# A nanobody against a PemK/MazF family toxin

The starting design was a 115-residue nanobody modelled against a type II toxin-antitoxin system toxin of the PemK/MazF family, from Pseudomonadaceae. All structures and binding effects here are computed estimates that await experimental testing. Residues are numbered sequentially along each chain.

Target sequence: MPLPFYPPPGQIVVCDFEGMKAPEIVKRRPAIVISPKLRGRKGLCTVVPISTTEPHREMEHHFRLRIEPALPNPYGAQDVWVKCDMVYTVCFERLNLPWGKDGSGKRQFVNQHVSADDLQAIQRCMLAALGFGELARYL

Starting nanobody: QVQLQESGGGLVQAGGSLRLSCAVSGITSNDYPVYWYRQAPGKQRELVAIIDDDGDALYADSAKGRFTISRDNTKNTVYLQMDNLKPEDTAVYYCNALYDLTNYWGQGTQVTVSS

Backbone model:
């Protein structure tokens, strides 16, 4: 089922990248919404994915992020890397909020956002990764 | 400056209904999502419902089919209609708004459902 509401910028979501082709992301991963709602566009938003795999070498297109509090399993790693070069516009059908089960087996959705400072840093990292590094200095 | 004020809580018998209100002041636009949370004694705060600026909503499994979130942008107020209340719905209910990347919280309203 599609995500029933527009996630605001900075929202942490779980995105299902099934059907894409390696070396694109091809599995379910947490992601961060980076775009505002655009008038006249329905059912789409733009995200950057989160990886728990430490890069072999330091890369300027990755942003190190600490997620506090931890997301529910299997996404519980708190020190993660945002792949700011992997900019995806996806339909809401690929998106859900992270969730865990309570003691009675009911789903409890996690409504979590990155900080304003982290969102801005991610956006700067994305601009640099897309070749707009000069513009990243202005916001 | 930005303030959220919940109201409409109280004591109600199982099977009854309550309507909670969240009045938002200090914001002149309506372009922000609003959330209802609840926290029962000894438990973690849990999400109950979300409403975006267009009125599209998400519900927790515990609320789906019994609770309805809505908003009146002319009054800058968000509502949580709670029907068929159960003792396990007893909690302090909080509204939360995410505006300009900042979370604003109300002080909460107590809902007590007797058996």
């Amino acid at each position: 089922m599609p995500l029933p509401f527009y996630p605001p910028p900075g929202q942490i979501v779980v995105c299902d990248f099934e059907g894409m082709k390696a070396p694109e992301i091809v599995k379910r991963r947490p992601a961060i919404v980076i775009s505002p709602k655009l008038r006249g566009r329905k059912g789409l938003c733009t995200v950057v994915p989160i990886s728990t795999t430490e890069p072999h070498r330091e890369m300027e297109h990755h942003f190190r992020l600490r997620i506090e509090p931890a997301l529910p399993n299997p996404y519980g790693a708190q020190d993660v890397w945002v792949k700011c070069d992997m900019v995806y516009t996806v339909c809401f059908e690929r998106l859900n909020l992270p969730w865990g089960k309570d003691g009675s087996g009911k789903r409890q959705f996690v409504n979590q956002h990155v900080s304003a400072d982290d969102l801005q840093a991610i956006q700067r990292c994305m601009l640099a990764a897309l070749g707009f590094g000069e513009l990243a200095r202005y916001l | 400056q930005v303030q959220l004020q919940e109201s409409g809580g109280g004591l109600v018998q199982a099977g009854g209904s309550l309507r909670l209100s969240c009045a938002v002041s200090g914001i002149t636009s309506n372009d922000y999502p609003v959330y209802w949370y609840r926290q029962a004694p000894g438990k973690q705060r849990e999400l109950v419902a979300i409403i975006d600026d267009d009125g599209d909503a998400l519900y927790a499994d515990s609320a789906k089919g019994r609770f309805t979130i809505s908003r009146d942008n002319t009054k800058n107020t968000v509502y949580l209609q709670m029907d068929n209340l159960k003792p396990e719905d007893t909690a302090v209910y909080y509204c939360n708004a995410l505006y300009d990347l900042t979370n604003y919280w109300g002080q909460g309203t107590q809902v007590t459902v007797s058996s």

The nanobody's CDR2 lay across the target's N-terminal loop around F5 and extended to target K37. CDR3 reached target P8, H113 and the helical residues A116 and L119. CDR1 and the framework met the target strand bearing R107, Q108 and N111.

## Step 1: I50D

Binder I50, in CDR2, rested against target F5. Applied to the starting design, I50D strongly disfavored predicted binding and was dropped. The variant could not be placed reliably on the target, probably because a carboxylate is costly to bury beside an aromatic ring.

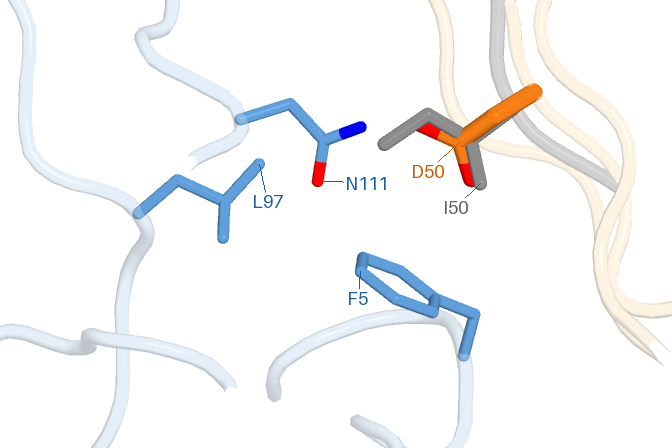
I50D laid onto the earlier pose near target F5, L97 and N111, with the old side chain gray, the new one orange and target residues blue. Only one of the repeated predictions is pictured each time, with dashes for its possible hydrogen bonds; only those that persist from model to model count as bonds in the text.

## Step 2: D56G

Binder D56, also in CDR2, only grazed target P4 and F5. With D56G, predicted binding improved greatly, and this variant became the current lead. Glycine made equally little contact, but neighboring binder A57 gained a backbone-to-backbone hydrogen bond with target P4. Glycine's conformational freedom may have let the loop settle closer.

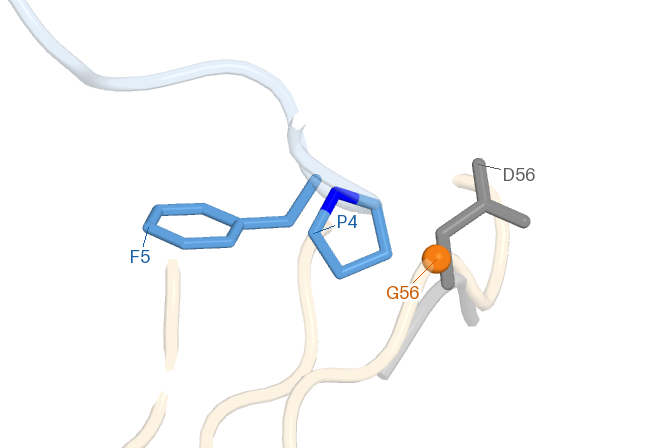
D56G beside target P4 and F5.

## Step 3: N103H

Binder N103, in CDR3, had no lasting contact with the target. Following N103H, the complex showed improved predicted binding, and the change was kept. The histidine lay against target H113, as binder Y35 now did, while binder L58 reached target L97. The imidazole ring probably offered a broader packing surface than the amide.

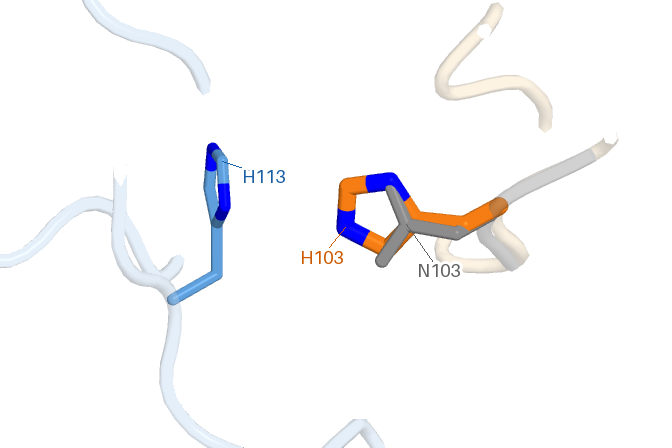
N103H beside target H113.

## Step 4: L58Q

Binder L58, in CDR2, nestled among target P4, F5, L97 and F109. With L58Q in place, the nanobody was expected to bind far worse, so leucine stayed. Glutamine retained only the F5 contact, suggesting that its polar tip suited this hydrophobic cluster poorly.

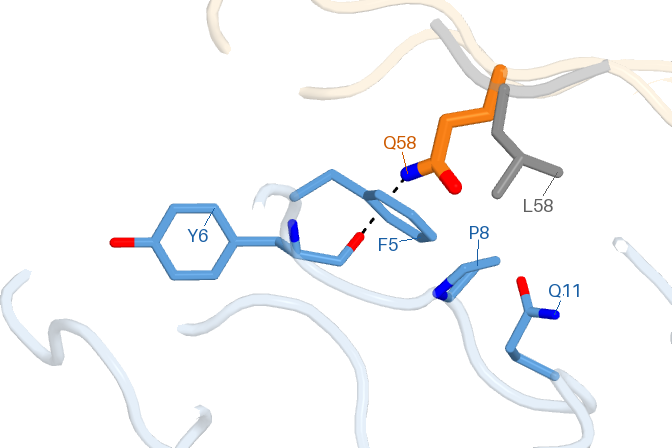
L58Q near target F5, Y6, P8 and Q11, with the old binder laid onto the new pose.

## Step 5: I50L

This change returned to binder I50 and its contact with target F5. Following I50L, the nanobody was predicted to bind about as strongly as before, and the current lead stood. Leucine preserved the contact, so the site apparently accepted either branching pattern in a hydrocarbon of this size.

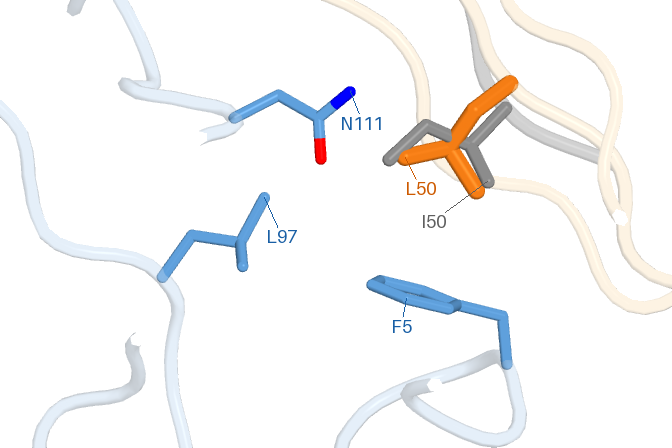
I50L near target F5, L97 and N111.

## Step 6: G56V/L58Y

Binder G56 skimmed target P4 and F5, while binder L58 filled the adjoining hydrophobic cluster. With G56V/L58Y, predicted affinity fell sharply, and neither change was kept.

Valine pressed against target P4 and F5. Tyrosine retained leucine's contacts, reached target L3 and hydrogen-bonded to target N96. However, binder A57 and D52 lost their hydrogen bonds to the backbone of target P4 and Y6, respectively, and binder Y35 no longer lay against target H113. The added bulk may have displaced the loop, though this pair alone could not show which change was responsible.

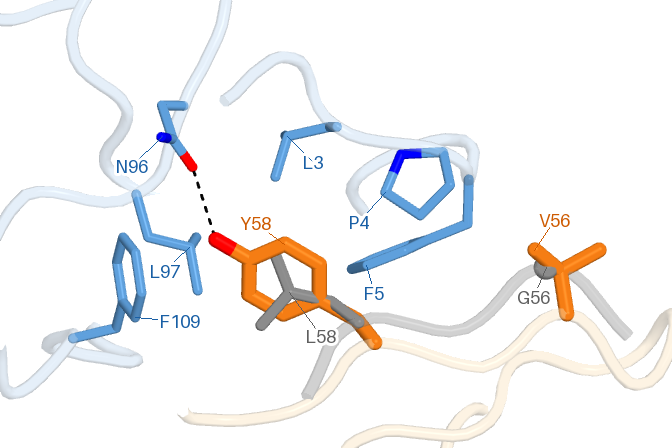
G56V/L58Y among target L3, P4, F5, N96, L97 and F109.

## Step 7: L58Y

Here binder L58 was replaced alone, within its cluster of target P4, F5, L97 and F109. Applied to the current lead, L58Y disfavored predicted binding and was set aside. Tyrosine again added contact with target L3 and a hydrogen bond to target N96, so the contacts did not explain the decline. The milder loss, with the backbone hydrogen bonds intact, suggested that valine had contributed to the previous result.

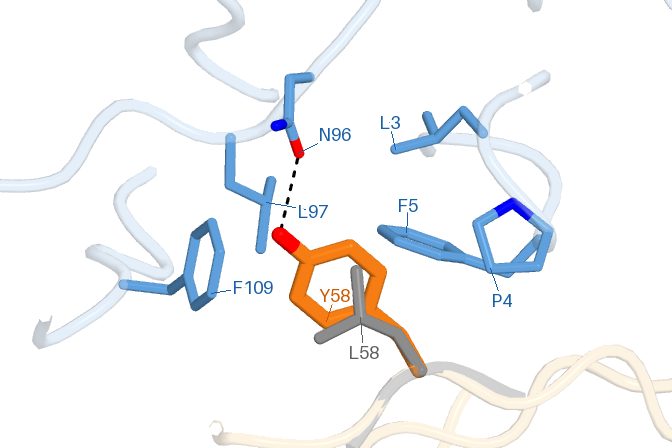
L58Y among target L3, P4, F5, N96, L97 and F109.

## Step 8: D53W/L101Y

Binder D53, in CDR2, formed a salt bridge with target K37, and binder L101, in CDR3, leaned on target A116 and L119. D53W/L101Y left predicted binding essentially unaffected and was not adopted. Tryptophan lay against the lysine, and tyrosine kept the helix contacts, but binder D53 and D54 both lost their salt bridges to it. Aromatic packing may have offset the lost charge pairing, although the individual effects remained unresolved.

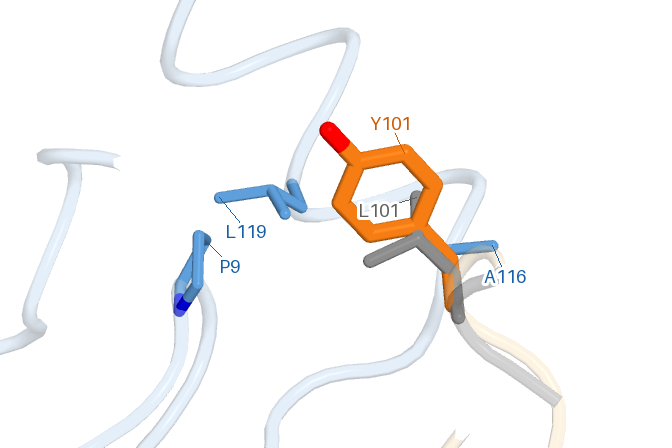
L101Y, one of the paired changes, near target P9, A116 and L119.

## Step 9: I50N

Binder I50 still sat against target F5. Following I50N, the complex showed severely impaired predicted binding, and isoleucine was retained. As with aspartate, no dependable binding geometry emerged. Since asparagine is neutral, charge alone was unlikely to explain the earlier loss; the site seemed to need nonpolar surface.

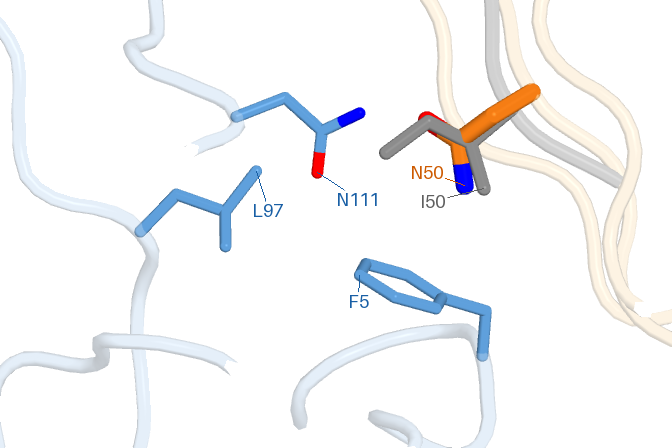
I50N laid onto the earlier pose near target F5, L97 and N111.

## Step 10: P33F

Binder P33, in CDR1, rested against target P8. With P33F in place, the nanobody was expected to bind much worse, so proline stayed. Phenylalanine touched target Y6 as well as P8, but binder L98 lost target H113 and binder L101 lost target A116. The larger ring may have spoiled a close fit and shifted CDR3 outward.

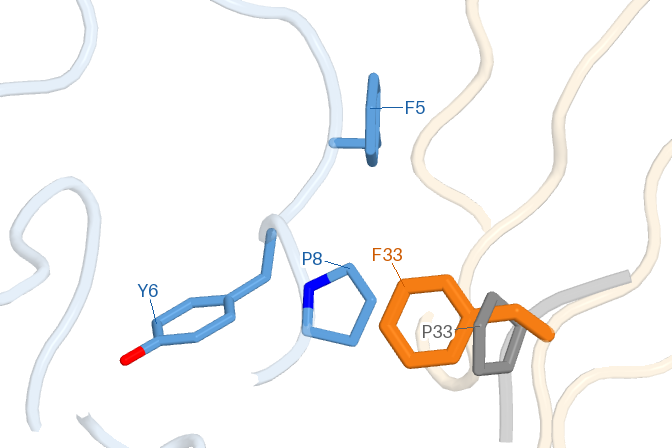
P33F near target F5, Y6 and P8.

## Step 11: I50A

This change shortened binder I50 where it met target F5. Following I50A, the nanobody was predicted to bind far more weakly, and the current lead was unchanged. Alanine held no persistent target contact, and binder Y35 lost its packing against target H113. A nonpolar side chain apparently also needed enough length to reach F5.

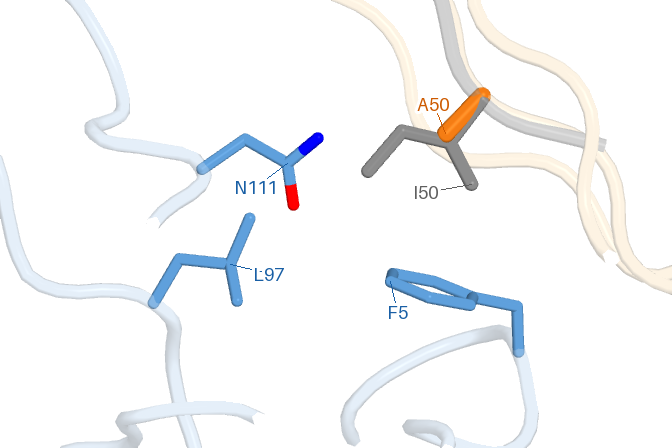
I50A near target F5, L97 and N111.

## Step 12: P33S

Binder P33, the partner of target P8, was next exchanged for a small polar residue. With P33S, predicted affinity dropped steeply, and the change was discarded. Serine made no sustained contact, and binder Y35 lost a hydrogen bond to target H113. Together with the phenylalanine result, this suggested that proline's compact shape or backbone rigidity mattered.

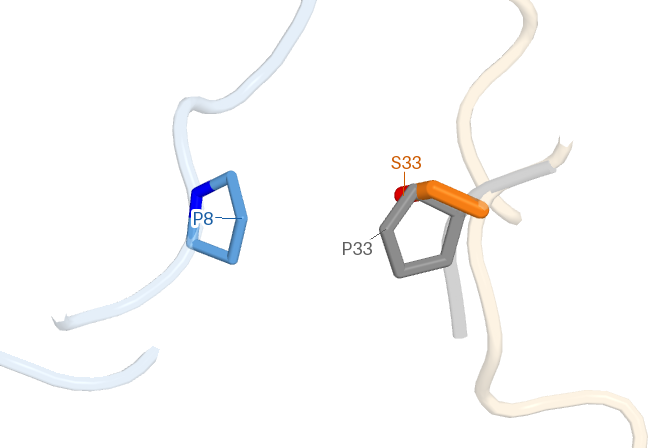
P33S beside target P8.

## Step 13: A57Y/Y59L

In CDR2, binder A57 shared a backbone hydrogen bond with target P4, and binder Y59 only brushed target F109. Applied to the current lead, A57Y/Y59L favored predicted binding, and both changes were carried forward. Both interactions persisted, while binder L58 lost touch with target L97. The contacts offered no explanation for the gain.

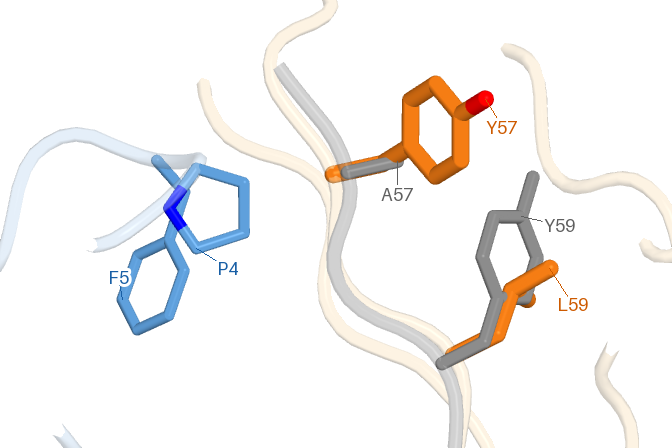
A57Y/Y59L with target P4 and F5.

## Step 14: L98T

Binder L98, in CDR3, spanned target P8 and H113. L98T gave much poorer predicted binding and was not kept. Threonine lost target P8 and scarcely reached H113. Binder Y35 also lost its packing and hydrogen bond with target H113, and binder I50 lost a contact with target N111. The shorter, more polar residue probably left a gap that loosened its neighbors.

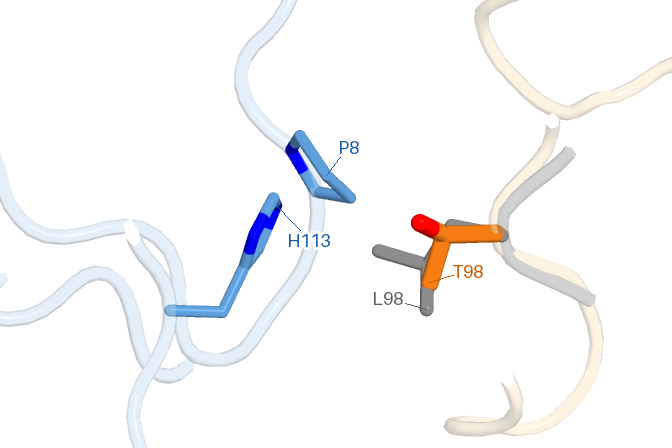
L98T near target P8 and H113.

## Step 15: H103V

Binder H103 lay against target H113. Following H103V, the complex showed greatly impaired predicted binding, so histidine remained. Valine made no stable contact, binder Y35 lost its packing against target H113, and binder I50 drew away from target N111. Like the original asparagine, valine seemed to lack the reach and flat surface of the ring.

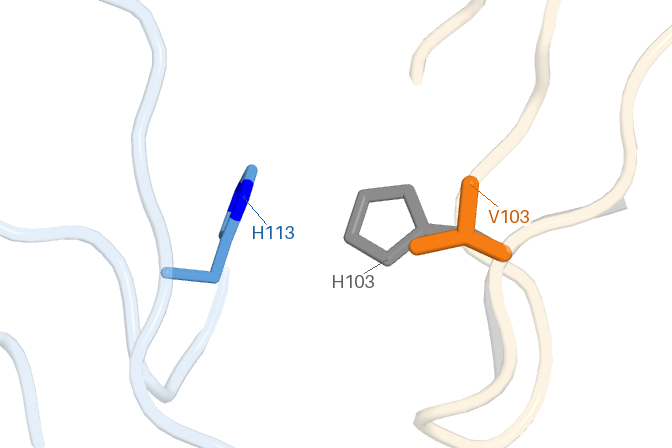
H103V beside target H113.

## Step 16: Y57A

Binder Y57 engaged target P4 through its backbone. With Y57A in place, and binder L59 retained, the nanobody was expected to bind about the same, and the current lead stood. Alanine kept the hydrogen bond, which required no particular side chain. The earlier paired gain therefore probably came mostly from Y59L, for reasons the contacts did not reveal.

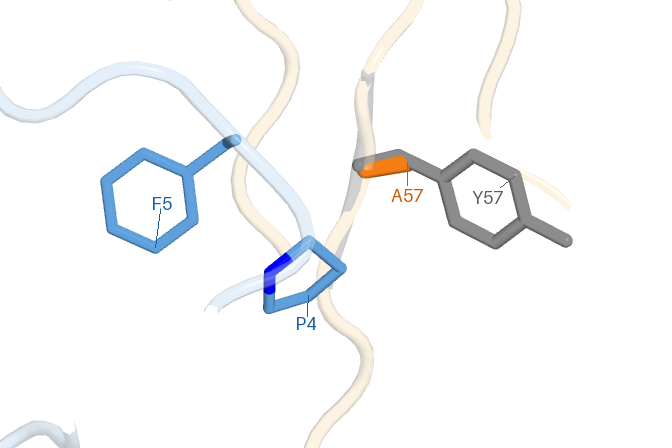
Y57A beside target P4 and F5.

## The final design

The best design carried D56G, A57Y, Y59L and N103H. It had a confidently modelled interface and was predicted to bind far better than the starting nanobody.

Final nanobody: QVQLQESGGGLVQAGGSLRLSCAVSGITSNDYPVYWYRQAPGKQRELVAIIDDDGGYLLADSAKGRFTISRDNTKNTVYLQMDNLKPEDTAVYYCNALYDLTHYWGQGTQVTVSS

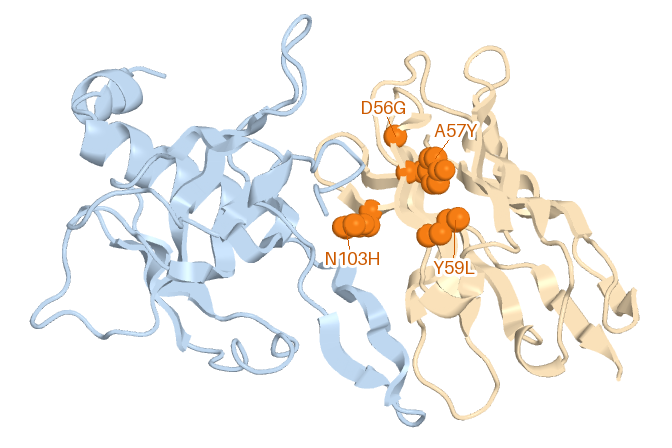
The final complex, with the target pale blue, the binder pale orange and side chains that differ from the start as orange spheres.

## What this target wants from a binder

The predictions favored a close hydrophobic fit around target F5: isoleucine or leucine at binder position 50, and leucine at 58. Glycine at binder 56 accompanied a backbone hydrogen bond from position 57 to target P4. Alanine and tyrosine served about equally at 57, and leucine appeared preferable at 59.

Around target P8 and H113, the predictions favored binder P33, L98 and H103, whose replacement also disturbed neighboring contacts. Binder Y35 and Y37 supplied hydrogen bonds to target H113 and N111, and binder D61 paired with target R107, though these positions were never varied. Aromatics at binder 53 and 101 were tolerated together without a clear gain.

The changes to avoid, by these estimates, were small or polar residues at binder 50, glutamine or tyrosine at 58, phenylalanine or serine at 33, threonine at 98, valine at 103 and probably valine at 56. Extra contacts from a larger side chain did not by themselves improve predicted binding.